The target was the phage gp6-like head-tail connector protein.

Target sequence: MTVTVDDLLDQLSEDDDRKPQLQIYFDTAKAYVKNAVSSDTVDAPFFSVENVSSIYDVAVLSYSMDLWINRSTTMPPTTAVDHMVGQLRGLYSSWKEAQDGQNLQTE

Starting nanobody, numbered sequentially along the chain: EVQLVESGGGLVQPGRSLTLSCAASGSISIVNGGGWYRQAPGKQRELVAAIILGNINYADSVKGRFTISRDNAKNSIYLQMNSLRPEDTALYYCARLRLLSGTPRYWGQGTQVTVSS

Co-folded model of the target and the binder:
């Protein structure tokens, strides 16, 4: 993941004294989106794949904004965020199949 | 405090090349969302090239001649300008772009590029 809470501050035009509160919502969104795709720590490299990381970053930023605007850490994602999670799940399935094929390659 | 510093401008002959650099200070990543704009005398500032989360856009007038790139380690973006023409003469600015809206958040002071015989 290349985005941070500072990108969220800039998107919202907030100043640095809001950073601790925004961090709570950013971390909540990050955990939700990651776990909605895979909670297995061995899958962490998936989220750094080039075309994956941009979708993941946008989903986290978008959901973080929604949580902040509503001052809620339990609000479900919007339809737009759900679509991005769906895209990530599709990419994950393809990536996981390729990983399993690599692990089966033996002479 | 965020500060964007452009460098690499100068006077060059038509057909030559220049590379512009923009380094960001502070906690803001220019490499996630950054762009180059230019303003010629008597004209409005216009987008030249932008990169947001790996997605690149160019103005039609520079496609095929200019290339935007980034260096995460240096928190910097670059503009490689090839086959320069007199109409590329302008004050070039880098900008930090908001990642979802694509709008400028911060501007640099600008670096002058002059293409003349």
């Amino acid at each position: 993941m290349t985005v941070t809470v500072d990108d969220l501050l800039d998107q919202l035009s907030e100043d640095d004294d809001r950073k601790p509160q925004l961090q709570i919502y950013f971390d909540t969104a990050k955990a939700y989106v990651k776990n909605a795709v895979s909670s297995d720590t061995v899958d962490a490299p998936f989220f750094s794949v080039e075309n994956v990381s941009s979708i993941y970053d946008v989903a986290v930023l978008s959901y973080s904004m929604d949580l902040w605007i509503n001052r809620s850490t339990t609000m479900p994602p919007t339809t737009a965020v759900d679509h991005m999670v769906g895209q990530l799940r599709g990419l994950y399935s393809s990536w996981k199949e390729a990983q399993d094929g690599q692990n089966l390659q033996t002479e | 405090e965020v500060q964007l510093v452009e460098s690499g401008g100068g006077l060059v002959q038509p057909g030559r090349s220049l590379t512009l650099s923009c380094a960001a200070s502070g906690s803001i990543s220019i490499v996630n969302g950054g762009g180059w704009y230019r303003q010629a005398p008597g004209k409005q500032r216009e987008l030249v090239a932008a990169i947001i989360l790996g997605n690149i856009n160019y103005a039609d007038s520079v496609k095929g001649r200019f290339t935007i790139s980034r260096d995460n380690a240096k928190n910097s973006i670059y503009l490689q300008m090839n086959s320069l023409r007199p109409e590329d003469t302008a004050l070039y600015y880098c900008a930090r772009l908001r990642l979802l809206s694509g709008t400028p958040r911060y501007w640099g002071q600008g670096t002058q590029v002059t293409v003349s015989s």

Every structure and binding outcome described here came from computation, not from experimental measurement.

The first variant changed the binder's arginine 98 to glutamine, in CDR3, and was predicted to bind more weakly. Arg98 had rested against the target's Asp10 and Gln11, with hydrogen bonds to Ser13 and the Asp10 backbone. The glutamine version could not be placed reliably on the target. A shorter, uncharged side chain probably suited this acidic surface less well, and arginine stayed.

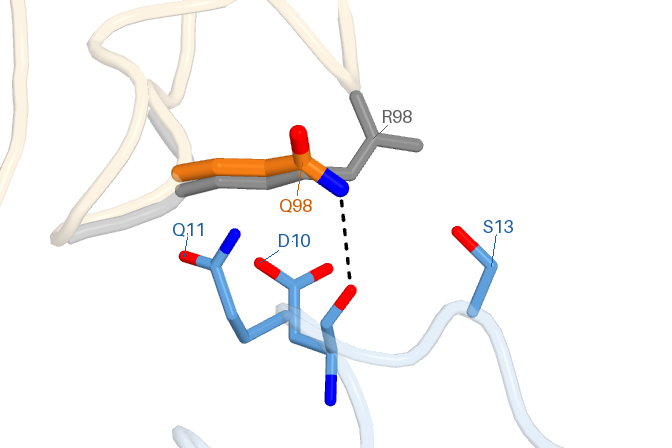
Arginine 98 to glutamine beside target Asp10, Gln11 and Ser13, with the old side chain in gray, the new one in orange and target residues in blue. These views use one predicted model apiece and draw its polar contacts as dashes; the description keeps to bonds found in a majority of the models.

Swapping asparagine 32 to tyrosine, in CDR1, left predicted binding about the same. Asn32 had hydrogen bonded to the target's Thr2 and Asp7, whereas the tyrosine simply leaned on Thr2. Packing by the ring may have made up for the lost polar contacts, but the swap was not kept.

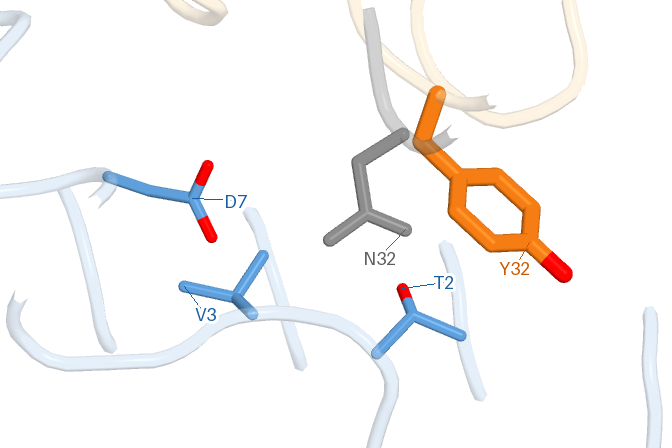
Asparagine 32 to tyrosine, with target Thr2, Val3 and Asp7.

With leucine 99 changed to isoleucine, in CDR3, the nanobody was predicted to bind far more tightly. Both residues packed against the target's Asp7 and Leu61 and made a backbone hydrogen bond to Gln11, so the contacts did not explain the gain. Isoleucine branches closer to the backbone and might have steadied the loop or fitted more snugly. This variant became the parent sequence.

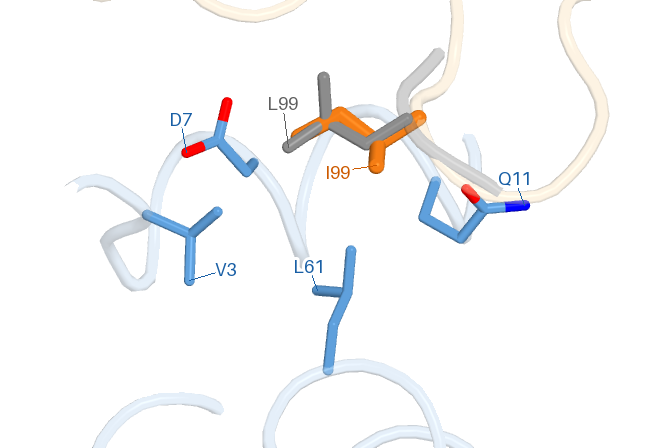
Leucine 99 to isoleucine among target Val3, Asp7, Gln11 and Leu61.

Changing glycine 33 to alanine, in CDR1, gave a variant predicted to bind worse. Neither residue made lasting contact with the target, so any cause was probably indirect, such as an added methyl group crowding the binder's own loops. The parent sequence kept its glycine.

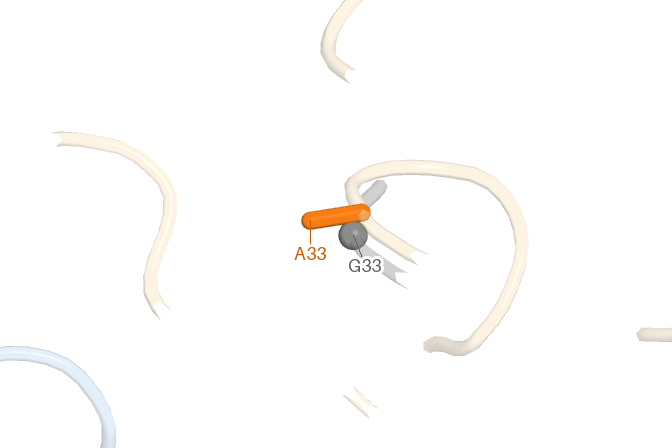
Glycine 33 to alanine, with no target residue near enough to show.

Another CDR1 swap, isoleucine 28 to threonine, was predicted to make binding tighter. Ile28 had found no stable partner, but Thr28 hydrogen bonded to the target's Asp10. Elsewhere, the binder's Arg105 gained a salt bridge to target Asp15. Threonine retained a branched shape while adding a hydroxyl, a plausible match for the nearby carboxylate. It was carried forward alongside Ile99.

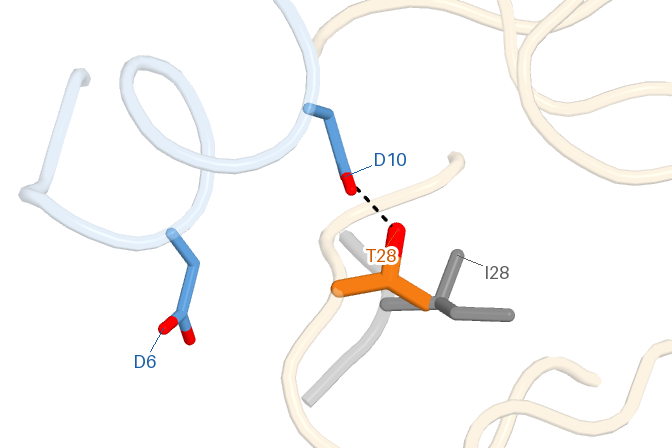
Isoleucine 28 to threonine near target Asp6 and Asp10.

Asparagine 32 to tyrosine, tried on this updated parent sequence, was predicted to bind more weakly and was dropped. Hydrogen bonds to the target's Asp7 and Thr2 backbone again gave way to packing on Thr2. Other contacts shifted too: binder Leu100 reached target Val58, but binder Arg96 stopped packing against Asp10, and Ile99 lost its backbone bond to Gln11. The effect of the swap seemed to depend on the surrounding sequence.

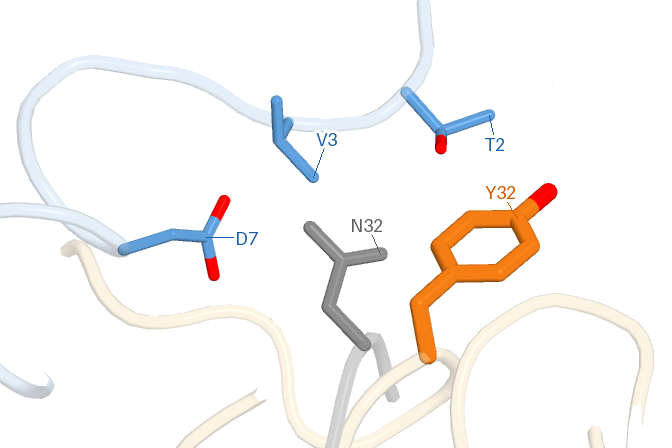
Asparagine 32 to tyrosine beside target Thr2, Val3 and Asp7.

A variant combining leucine 53 to glutamine in CDR2 with tyrosine 106 to leucine in CDR3 was predicted to bind far worse. Both original residues had only grazed the target. Gln53 gained a hydrogen bond to target Asp57, while Leu106 held no steady contact. Meanwhile, the binder's Ser27, Thr28 and Asn32 lost their bonds to Asp16, Asp10 and Asp7, respectively. Those CDR1 losses may have outweighed the new bond, though neither swap could be singled out. Both were discarded.

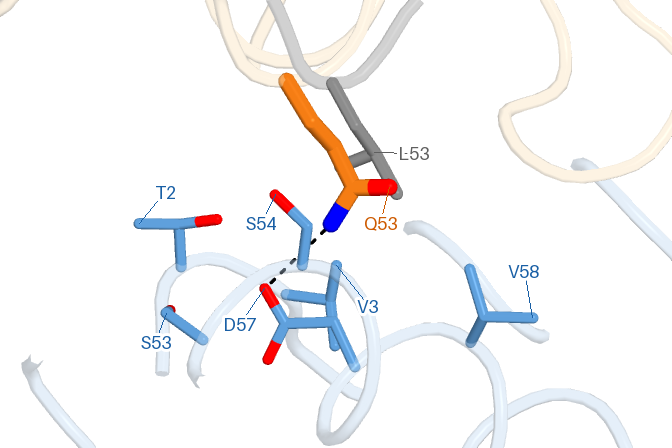
Leucine 53 to glutamine, with target residues including Val3, Ser54, Asp57 and Val58.

Valine 31 to threonine in CDR1, together with glycine 102 to serine in CDR3, produced a variant predicted to bind better. Neither position engaged the target steadily before or after, leaving the gain unexplained by contacts and the credit undivided. Both swaps joined Thr28 and Ile99 in the parent sequence.

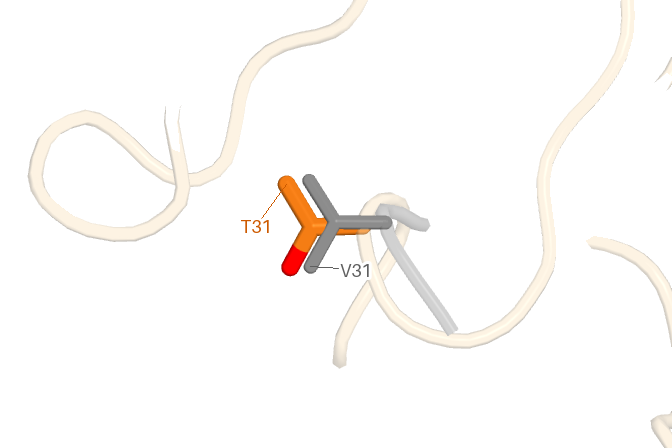
Valine 31 to threonine, with no target residue close enough to draw.

On that background, asparagine 32 to tyrosine was again predicted to weaken binding. The ring lay against target Thr2 without replacing asparagine's hydrogen bonds. The binder's Ser27 switched from target Asp16 to Asp6, and its Arg96 lost packing against Asp10. The small amide appeared to suit this polar spot at least as well as a bulky ring in every background, and Asn32 remained.

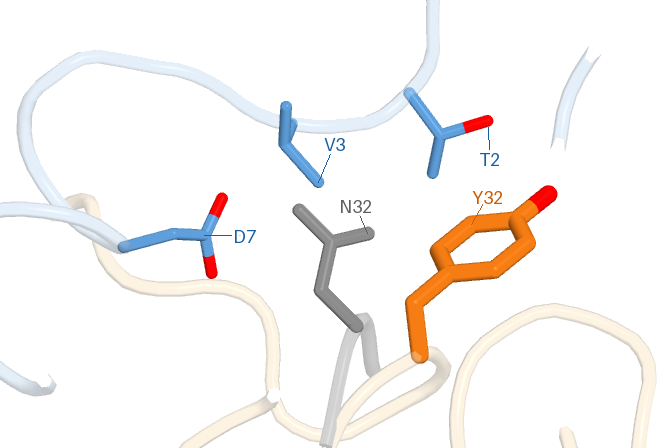
Target Thr2, Val3 and Asp7 around the swap of asparagine 32 to tyrosine.

Predicted binding hardly moved when serine 101 was changed to tyrosine in CDR3. Ser101 had only brushed the target's Gln11, and the tyrosine found no lasting contact, while neighboring Leu100 lost its packing against target Met65. The extra bulk apparently added no useful interface and was not adopted.

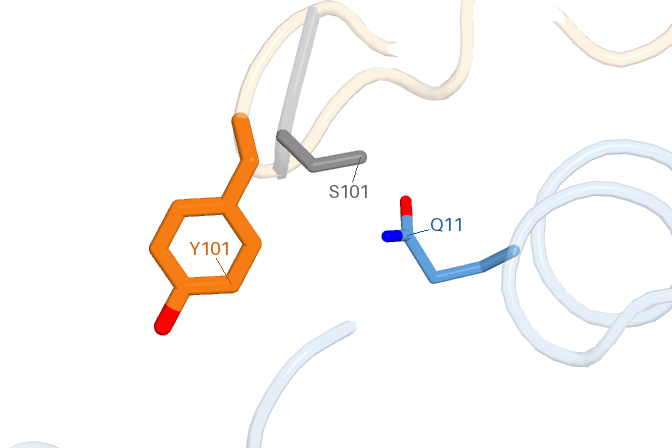
Serine 101 to tyrosine near target Gln11.

Pairing isoleucine 99 to leucine with leucine 100 to phenylalanine gave a nanobody predicted to bind far more weakly. Leu99 made the same contacts as Ile99. Phe100 kept the backbone bond to target Gln11 and the packing against Gln11, Leu61, Ser62 and Met65, and it also reached Val58. Undoing the earlier gain at position 99 could account for much of the drop, so phenylalanine's own effect remained uncertain. Neither swap was kept.

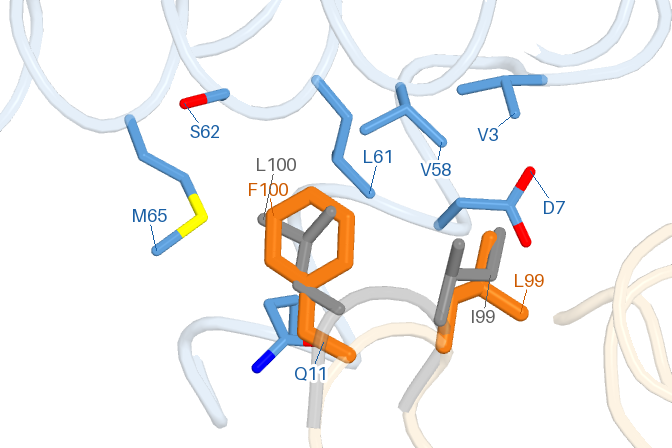
Isoleucine 99 to leucine and leucine 100 to phenylalanine, with target residues including Asp7, Gln11, Val58, Leu61 and Met65.

The variant carrying arginine 96 to asparagine and leucine 100 to asparagine, both in CDR3, was predicted to bind far worse. Arg96 had formed salt bridges with the target's Asp7 and Asp10, and Leu100 had covered the greasy patch around Leu61 and Met65. No dependable bound arrangement emerged for the variant. Short, neutral amides probably replaced neither the charge nor the hydrophobic surface, and the parent sequence stood.

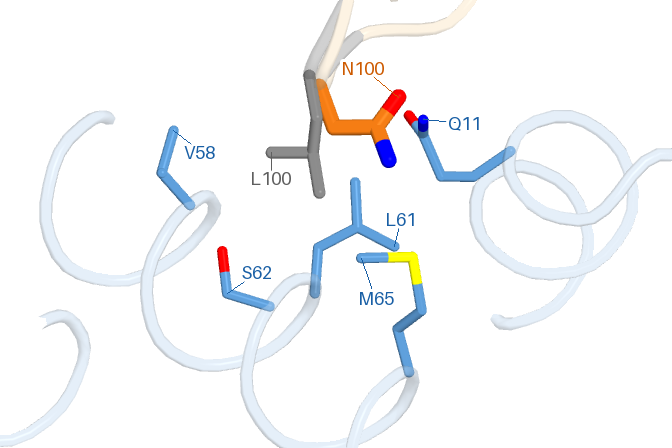
Leucine 100 to asparagine, overlaid on the earlier design's pose, with target Gln11, Val58, Leu61, Ser62 and Met65.

Asparagine 32 to tyrosine plus leucine 100 to tryptophan led to far weaker predicted binding. The variant's position on the target was too uncertain to read new contacts. Tyrosine alone had already been unfavorable in this parent sequence, and tryptophan may have been too large for leucine's place against the target's helices. The pair was set aside.

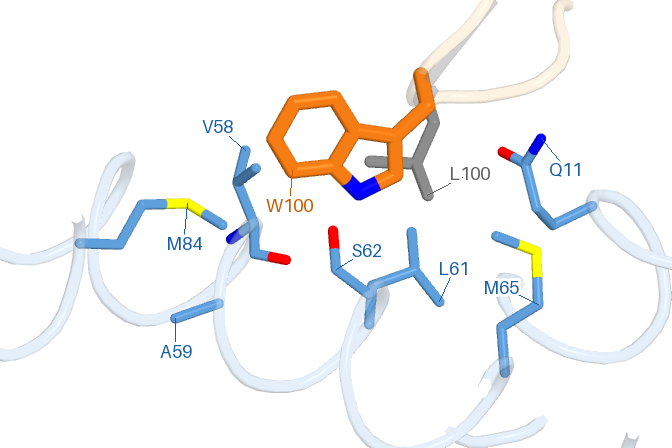
Leucine 100 to tryptophan, laid onto the earlier design's pose, with target residues including Gln11, Leu61, Met65 and Met84.

After swaps of threonine 28 to valine and tyrosine 106 to glycine, the nanobody was predicted to bind much worse. Valine, similar in shape to threonine but lacking its hydroxyl, lost the hydrogen bond to target Asp10 and settled against Asp6. Glycine gave up tyrosine's faint contact with Asp10, and binder Arg96 lost its salt bridge to Asp7. Either swap could have loosened the hold on these aspartates, and neither went forward.

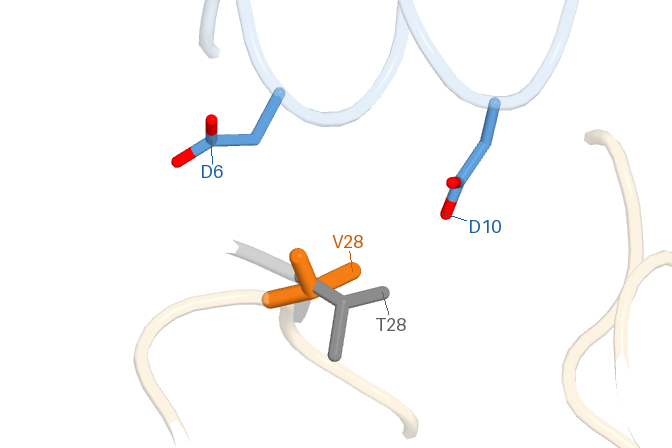
Threonine 28 to valine beside target Asp6 and Asp10.

Tyrosine 106 to arginine was predicted to bind about as well as the parent sequence. Arginine turned a glancing contact into salt bridges with the target's Asp10 and Asp16. However, binder Ser27 lost its hydrogen bond to Asp16, and binder Arg98 lost its bond to the Asp10 backbone. The new charge may have competed for partners already in use. Tyr106 was retained.

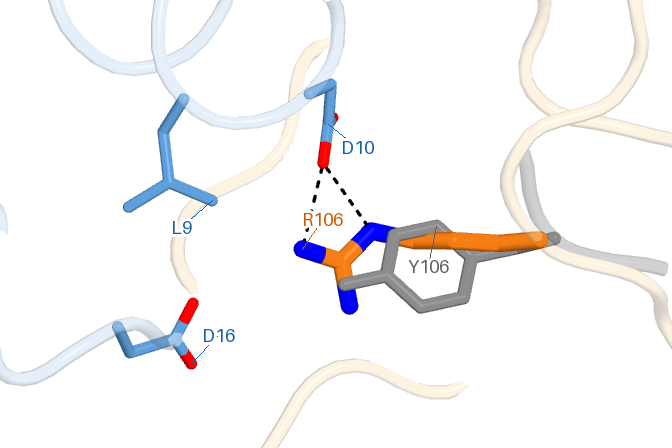
Tyrosine 106 to arginine, with target Leu9, Asp10 and Asp16.

Far weaker binding was predicted for leucine 100 to arginine combined with arginine 105 to alanine, both in CDR3. Arg105 had formed a salt bridge with target Asp10, packed against Asp10 and Ser13, and hydrogen bonded to the Glu14 backbone. The variant had no convincing fit to the target and was rejected. Alanine likely could not reach those partners, while Arg100 would have brought a charge to a largely hydrophobic patch.

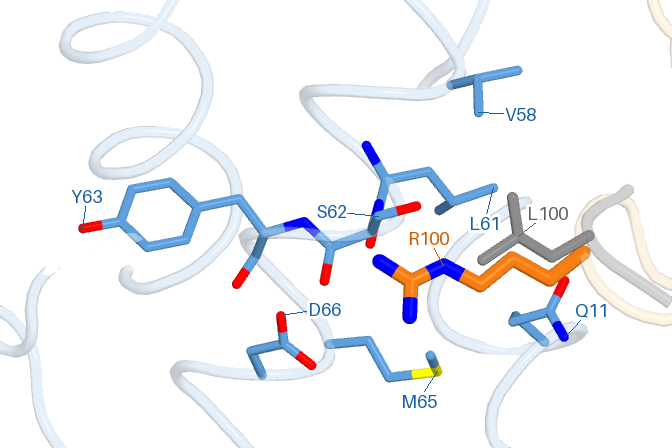
Leucine 100 to arginine, superimposed on the earlier design's pose, with target residues including Gln11, Leu61, Met65 and Asp66.

Changing only arginine 105 to glutamate gave a variant predicted to bind far worse. Glu105 made a hydrogen bond to the target's Ser13 but lost the salt bridge, the packing and the bond to the Glu14 backbone. A negative charge near target Asp10, Glu14 and Asp15 was probably repelled, and arginine stayed in place.

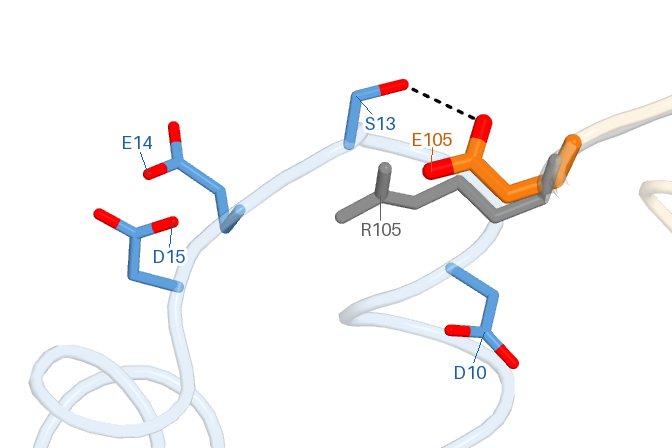
Arginine 105 to glutamate beside target Asp10, Ser13, Glu14 and Asp15.

With arginine 98 swapped to histidine, the nanobody was predicted to bind much more weakly. Histidine still lay against target Gln11 but lost the hydrogen bonds to Ser13 and the Asp10 backbone. Together with the earlier glutamine result, this suggested that the position needed arginine's reach and its charged, hydrogen-donating tip. The parent sequence was unchanged.

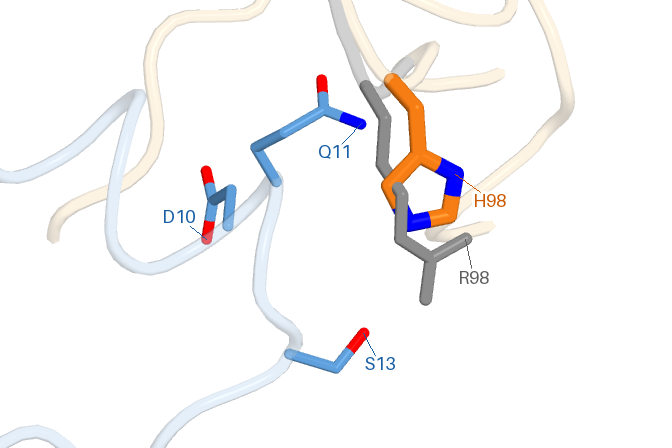
Arginine 98 to histidine, with target Asp10, Gln11 and Ser13.

Leucine 53 to phenylalanine together with leucine 100 to arginine was predicted to bind far worse, and neither swap was kept. Leu53 had skimmed the target's Val3, Ser54, Asp57 and Val58, whereas Leu100 had packed against the Leu61 and Met65 patch. No trustworthy complex emerged to show the new contacts. A charge on that patch was a plausible cause, though the larger ring at position 53 could also have contributed.

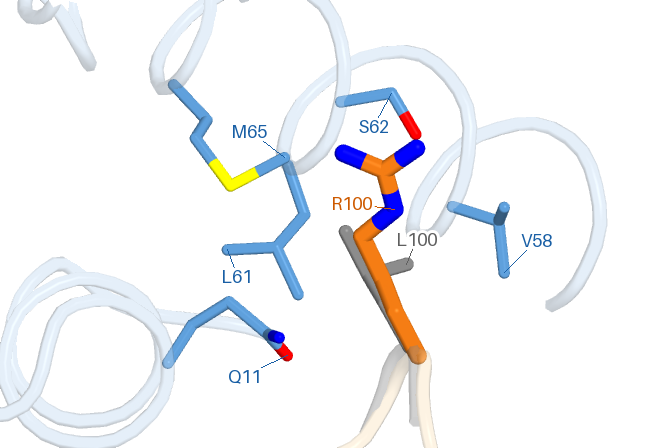
Leucine 100 to arginine, placed on the earlier design's pose, with target Gln11, Val58, Leu61, Ser62 and Met65.

The best design overall carried isoleucine 28 to threonine, valine 31 to threonine, leucine 99 to isoleucine and glycine 102 to serine. It was predicted to bind far more tightly than the starting nanobody, and its interface was modelled with confidence.

Final sequence: EVQLVESGGGLVQPGRSLTLSCAASGSTSITNGGGWYRQAPGKQRELVAAIILGNINYADSVKGRFTISRDNAKNSIYLQMNSLRPEDTALYYCARLRILSSTPRYWGQGTQVTVSS

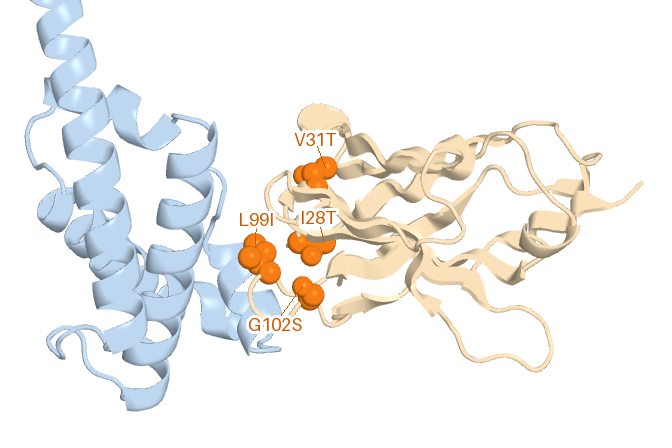
The whole final complex, with the target in pale blue, the binder in pale orange and side chains that differ from the start as orange spheres.

Against this target, the predictions favored a CDR3 that combined positive charge with a compact hydrophobic pair. Arginines at binder positions 96, 98 and 105 engaged the acidic stretch from target Asp7 to Glu14. Isoleucine at 99 and leucine at 100 covered the surface around target Leu61 and Met65 while hydrogen bonding through the backbone to Gln11. In CDR1, small polar side chains carried the contacts, with Ser27 bonding to target Asp16, Thr28 to Asp10, and Asn32 to Thr2 and Asp7. The binder's Gly33 was preferred over alanine, and its Thr31 and Ser102 helped as a pair without steady contacts.

The predictions argued against shortening Arg98, reversing the charge at 105 or placing tyrosine at 32. Every variant with a polar, charged or aromatic replacement for Leu100 also fared far worse, although each carried a second swap. New contacts at positions 53 and 106 brought no predicted benefit when existing hydrogen bonds were lost along the way, so the favored designs kept the network around the target's Asp7 and Asp10 intact.